# Minibinder substitutions against RecX

The target is the bacterial regulatory protein RecX.

Target sequence: MQPFRNHISKEKAIPKIRHYCAYQERTHQEVKEKLYGFGLRKDDVEEILSGLIEEDYLNEERFACQFAGGKFRLKKWGRVKIMHELKQKGVSSYNLKKALTSIDEDDYAATLQKLAIDKWDSLKGEQYLNRQAKAISYLLQKGYELPLAQKAVKGCREGNDPVND

Starting binder sequence: DDDDDDDDDEGNLEYRLYLVKQLFKFFFETAEESAEEWRELKGDEGPNEDDDEDLREYLENQFRNFLKIMEEALEEDEEEEEEERR

In silico complex, binder last:
Amino acid sequence: MQPFRNHISKEKAIPKIRHYCAYQERTHQEVKEKLYGFGLRKDDVEEILSGLIEEDYLNEERFACQFAGGKFRLKKWGRVKIMHELKQKGVSSYNLKKALTSIDEDDYAATLQKLAIDKWDSLKGEQYLNRQAKAISYLLQKGYELPLAQKAVKGCREGNDPVND
Amino acid sequence: DDDDDDDDDEGNLEYRLYLVKQLFKFFFETAEESAEEWRELKGDEGPNEDDDEDLREYLENQFRNFLKIMEEALEEDEEEEEEERR
Repeated sequence: MQPFRNHISKEKAIPKIRHYCAYQERTHQEVKEKLYGFGLRKDDVEEILSGLIEEDYLNEERFACQFAGGKFRLKKWGRVKIMHELKQKGVSSYNLKKALTSIDEDDYAATLQKLAIDKWDSLKGEQYLNRQAKAISYLLQKGYELPLAQKAVKGCREGNDPVND
Repeated sequence: DDDDDDDDDEGNLEYRLYLVKQLFKFFFETAEESAEEWRELKGDEGPNEDDDEDLREYLENQFRNFLKIMEEALEEDEEEEEEERR
């Protein structure tokens, strides 16, 4: 029950929301919520949102691609975890797909392989099947797809002699 | 404040259930391979009940270890998320 807070006119809202978008990439949902917080009506919110998109202050594809790239590069997240987080932020299915496909496949495979190797080596001395399960569990937690995680760990098991198939 | 955390917890629960499903899928596929490997190490079978019980104990031990690993994995995921929020 705080109807008084942030009731400002449409004209005063526009520079504030432009600054809000310029400061950091935003989702459509974040911008709508901020505008409603100013006390604006739905028609005004939709009009301002459309203008922000037209003027390129707001681009949810750009947000999603930057989020995916950042989490992949900095936290080494796999696509499954990235997808889950983007869905939680209200990103559309279209923009979610664009973000996931924007991750370079060779970089993705190399990162997964390095994570698998590093984890496998850290488990030296563990009983073989436990080592495998722990490595797979780790990769799944990071968000990598089970078939890819299994392939990467299988490669570690075979050591320096890759599968001849 | 806590309500916001509850909404985030519901999303985390859904992802954790997905992880559990993937881990059970992995375990089931691995258990079939483990049983076959156990038989090869034992050599040719003896048709006695001791062999069946030994395989059961082996698979039960693997399942208990799997459950422990899954529990630890879920704990590690929670710790990582807290660090990322800071």

Every structure and binding outcome described here was predicted by computation, not measured.

## The binder's second helix

The first mutant carried E81D, at a helix 2 position with no lasting target contact. Predicted binding was essentially unchanged, so the starting design remained the parent sequence. D81 formed a salt bridge with the target's K81, but an added ion pair may be worth little when water competes for both charges.

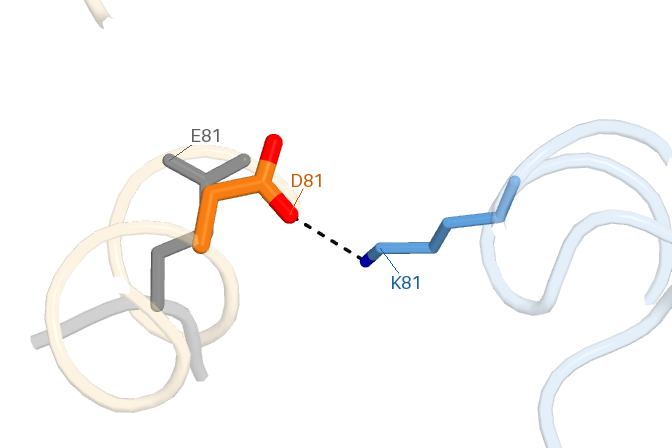
E81D beside the target's K81, with the old side chain gray, the new one orange and target residues blue. In every panel, a dashed line is a polar contact in that particular model; the discussion ignores those that don't recur across predictions.

Q62N shortened a helix 2 side chain that grazed the target's L129. This mutant was neither a better nor a poorer predicted binder and was set aside. N62 kept the same faint contact.

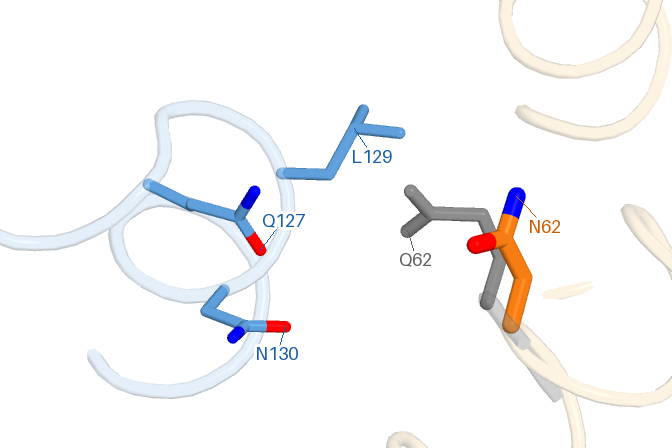
Q62N with the target's Q127, L129 and N130.

## The surface around the target's V80, L140 and Q141

L19K replaced a helix 1 leucine that rested against the target's L140 and Q141. The result was a poorer predicted binder. K19 hardly reached either residue, and the binder shifted, although its E80 gained a salt bridge with the target's K81. A charged side chain probably suited this hydrophobic contact badly.

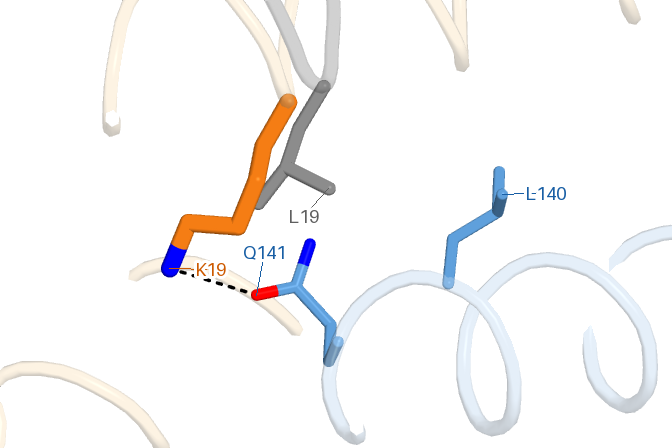
L19K with the target's L140 and Q141.

Y15S/L74P/E80K/E81D altered both helices. Y15 had lain against the target's V80, K81 and H84, L74 had brushed Q141, E80 had paired with K142, and E81 had no stable partner. This was a far poorer predicted binder, and it could not be placed reliably on the target. The lost ring, a proline within a helix and the charge reversal were all plausible causes.

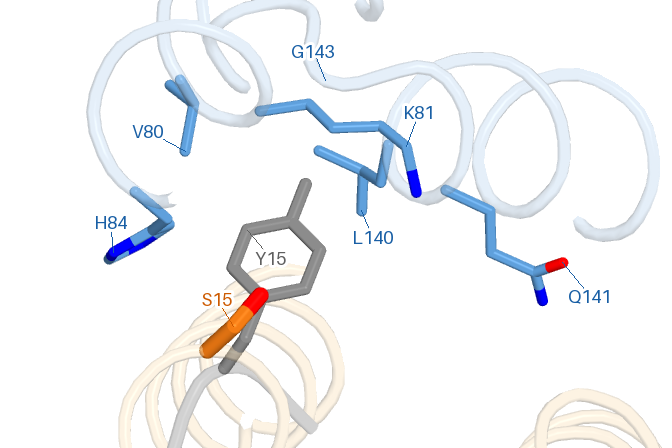
Y15S with the target's V80, K81, H84, L140, Q141 and G143.

E76D trimmed a helix 2 residue that only skimmed the target's Q141. It made a comparable predicted binder and was not kept. D76 had no persistent contact. Elsewhere, the binder's Q22 reached the target's L146, while G11 lost its backbone hydrogen bond to the target's H84.

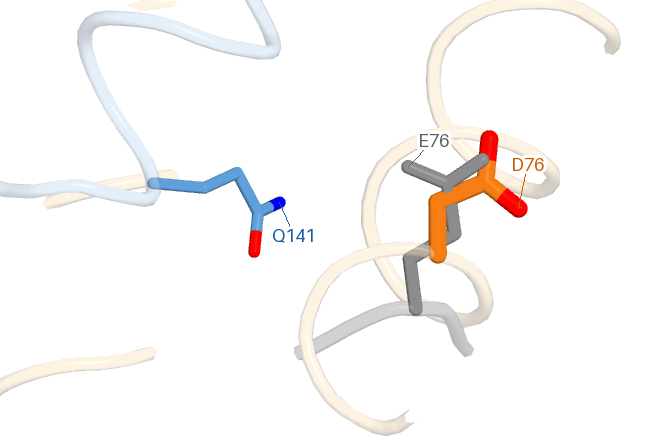
E76D with the target's Q141.

Y15F removed the hydroxyl from the helix 1 ring lying against the target's V80, K81 and H84. The mutant was a better predicted binder and became the parent sequence. F15 kept those contacts and added Q141 and G143. The binder's Y18, E76 and E80 gained contacts with the target's H84, Q141 and K81, respectively, though the G11 bond to H84 disappeared. Without a polar tip to accommodate, the ring probably settled more snugly.

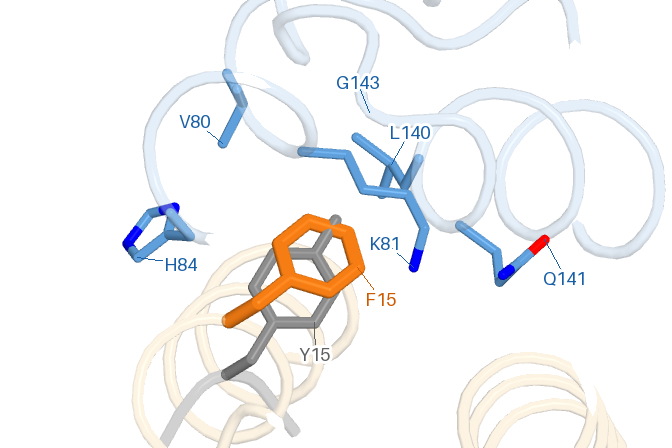
Y15F with the target's V80, K81, H84, L140, Q141 and G143.

L19I exchanged the leucine against the target's L140 and Q141 for its isomer. A poorer predicted binder resulted. I19 touched the same residues, but the binder's D77 and E80 lost hydrogen bonds to Q141, and E84 lost its salt bridge with the target's K71. Branching nearer the backbone may have disturbed the fit, suggesting that shape mattered as well as hydrophobicity.

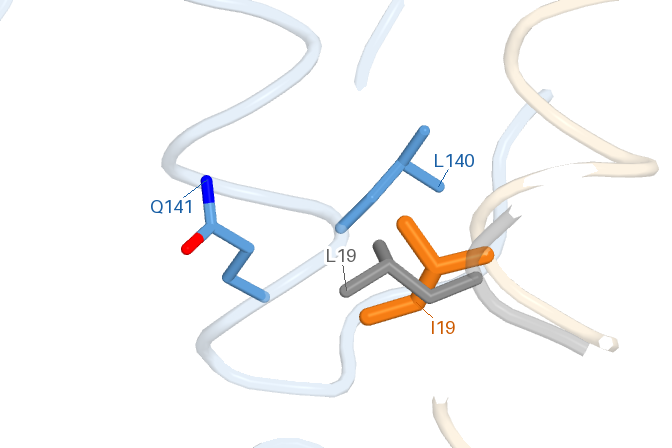
L19I with the target's L140 and Q141.

## The middle and ends of the helical face

In L23F/F26R/A73L/E83K, the original L23 had contacted the target's S137 and L140, and F26 had covered Q132, A133 and I136. A73 had lightly touched S137 and Q141, as E83 had K75. The combination was a far poorer predicted binder. It adopted a different pose, with F23 against the target's L140 and L146, L73 against S137, L140 and Q141, and R26 and K83 disengaged. Extra bulk or the loss of a hydrophobic residue at 26 could have displaced it.

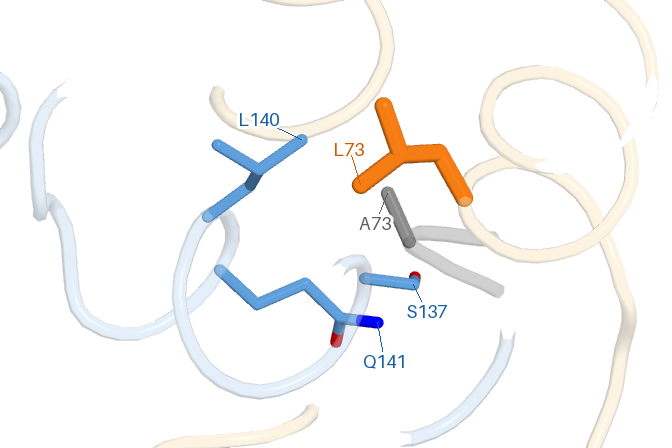
A73L with the target's S137, L140 and Q141, the old binder overlaid on the new pose.

D1H/G11E/Y18L changed a free terminal residue, a glycine whose backbone now hydrogen-bonded to the target's Q88, and a tyrosine against V80 and H84. It proved a poorer predicted binder. H1 stayed free, E11 sat near the target's like-charged E85, and L18 scarcely reached the tyrosine's former partners. Repulsion, reduced packing or both may have been responsible.

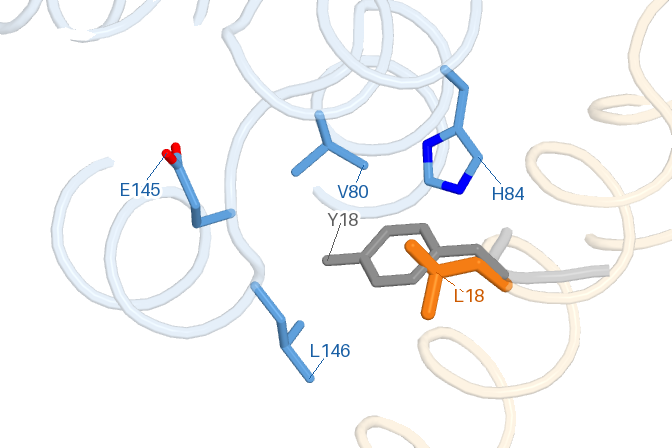
Y18L with the target's V80, H84, E145 and L146.

E14L/A73E/E76H/E84L came next. E14 had grazed the target's H84, A73 had grazed S137 and Q141, and E76 had leaned on Q141. E84 had formed salt bridges with K71 and K75 and touched W77. This mutant was a poorer predicted binder than the parent sequence. L14 remained marginal and E73 engaged the target's S137 and Q141, but H76 and L84 lost contact, and the binder's D77 let go of the target's K81 and Q141. The lost salt bridges offered one possible explanation.

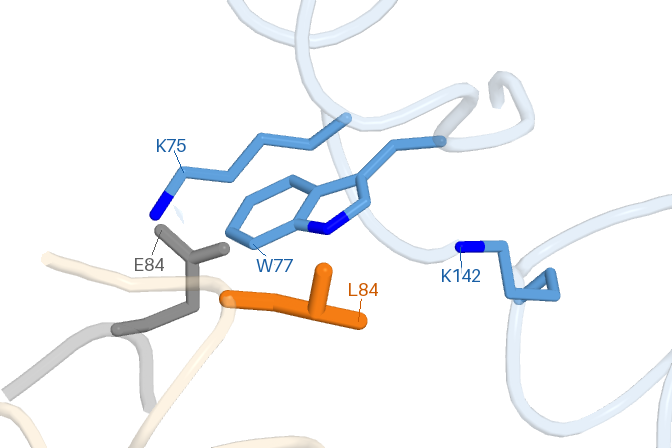
E84L with the target's K75, W77 and K142, the old binder overlaid on the new pose.

T30L/E37Y/E76Q/D77E also spanned both helices. T30 had brushed the target's Q132, E37 had contacted L129, E76 had touched Q141, and D77 had bonded to K81 and Q141. Together, the substitutions gave a better predicted binder, which became the parent sequence. L30 nestled against the target's L129, Q132 and A133, while Y37 made no lasting contact. Q76 and E77 preserved their predecessors' partners, although E77 approached the target's acidic E85. The added hydrophobic packing at 30 may have helped, but no mutant isolated it.

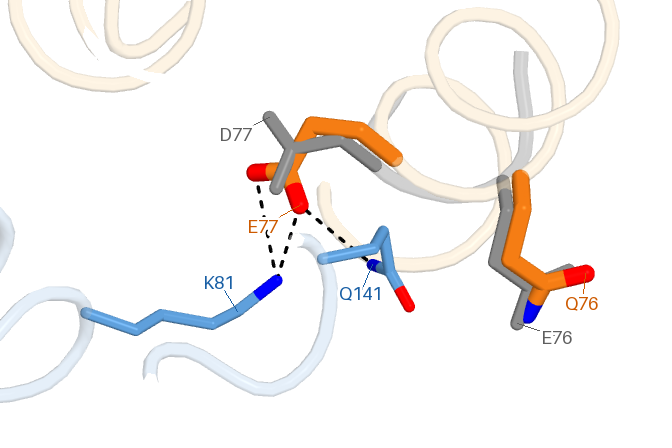
D77E and E76Q with the target's K81 and Q141.

## Around the target's I136, S137 and Q88

G11A/L19F/F26M changed helix 1 residues that met the target's Q88 (G11), L140 and Q141 (L19), and I136 and Q150 (F26). The mutant was a far poorer predicted binder. A11 and F19 retained the old contacts, and M26 touched A133 and I136. However, the binder's L23 lost the target's L140, and Q76 lost Q141. The larger ring at 19 may have crowded its neighbors.

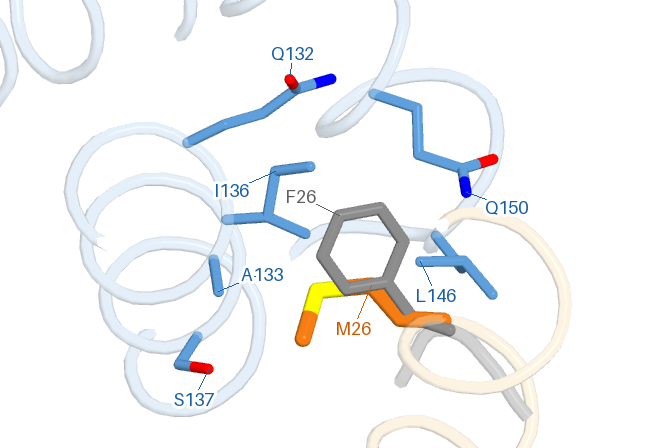
F26M with the target's Q132, A133, I136, S137, L146 and Q150.

L19I/F26S/E77T revisited L19, against the target's L140 and Q141, and F26, against I136 and Q150. It also replaced E77, which bonded to K81 and Q141. The outcome was a poorer predicted binder. I19 held only L140, S26 made only glancing contacts, and T77 had no salt bridge. L19I had already been unfavorable alone, so the others' share was unclear.

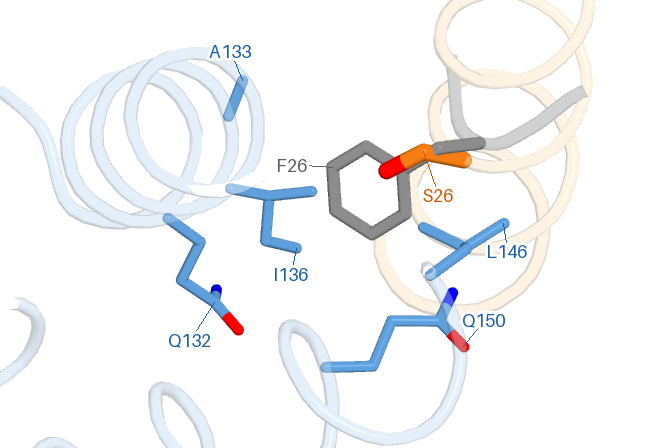
F26S with the target's Q132, A133, I136, L146 and Q150.

F26M/S34F/N48T replaced the ring against the target's I136 and Q150, a serine touching L129, and a loop residue with no target partner. This one was a better predicted binder and was adopted as the parent sequence. M26 fitted against the target's A133, I136 and L146, while F34 and T48 stayed unengaged. The binder's K25 and Q62 gained contacts with the target's L146 and L129, respectively, as F27 and F66 lost A133. Flexible methionine may have suited this hydrophobic patch, though the other substitutions could have acted indirectly. F26M now looked unlikely to explain the G11A/L19F/F26M result alone.

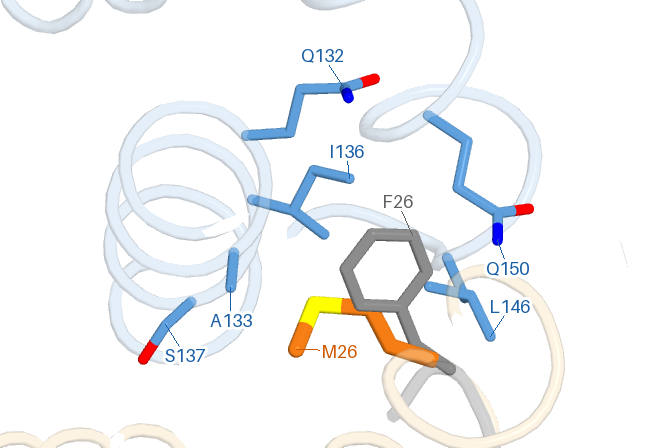
F26M with the target's Q132, A133, I136, S137, L146 and Q150.

A73E, this time on its own, replaced the alanine lying just within reach of the target's S137 and Q141. It yielded a far poorer predicted binder. E73 pressed against Q141, but the binder's I69, Q76 and E80 lost contacts with the target's A133, Q141 and K81, respectively. There was probably too little room for a long, charged side chain, and crowding could also explain the earlier mutants that enlarged this position.

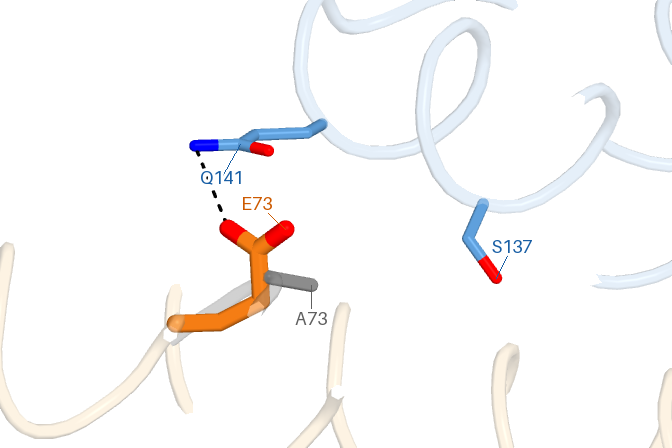
A73E with the target's S137 and Q141.

E10P/G11A/Y37Q changed E10, which skimmed the target's Q88, G11, whose backbone bonded to Q88, and the unengaged Y37. As a predicted binder it was on a par with the parent sequence, and it was not carried forward. P10 made no lasting contact, A11 rested on Q88, and Q37 brushed the target's Y128. Tolerance of G11A here pointed further toward L19F as the earlier liability.

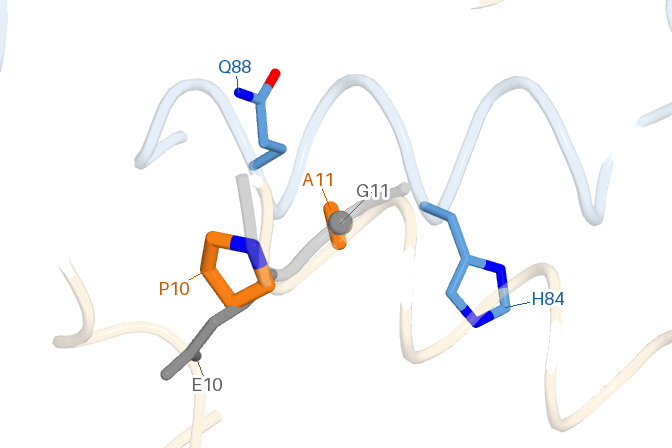
G11A and E10P with the target's H84 and Q88.

## The whole interface

The best design carried Y15F/F26M/T30L/S34F/E37Y/N48T/E76Q/D77E. It was a far better predicted binder than the starting design, with a confidently modelled interface.

Final binder sequence: DDDDDDDDDEGNLEFRLYLVKQLFKMFFELAEEFAEYWRELKGDEGPTEDDDEDLREYLENQFRNFLKIMEEALEQEEEEEEEERR

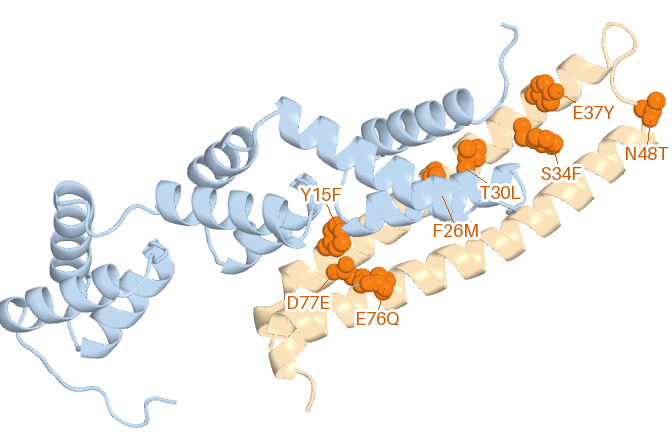
The final complex, with the target pale blue, the binder pale orange and side chains that differ from the start as orange spheres.

The predictions favored a hydrophobic stripe along binder helix 1. F15 and Y18 covered the target's V80 and H84, L19 and L23 met L140, M26 lay against A133, I136 and L146, and L30 reached L129. Single substitutions gave the firmest evidence, supporting phenylalanine over tyrosine at 15 and leucine over isoleucine or lysine at 19. Support for M26 and L30 came only from combinations.

On helix 2, the models favored a small residue at 73, with I69 against the target's A133 and K134. Acidic side chains suited the target's lysines: E77 and E80 paired with K81 and hydrogen-bonded to Q141, while E84 paired with K71 and K75.

The predictions argued most clearly against charge at binder positions 19 and 73 and against isoleucine at 19. More tentatively, they disfavored extra bulk at either site, small or charged residues at 26, an acid at 11, and removal of the rings at 15 and 18 or the acids at 77, 80 and 84.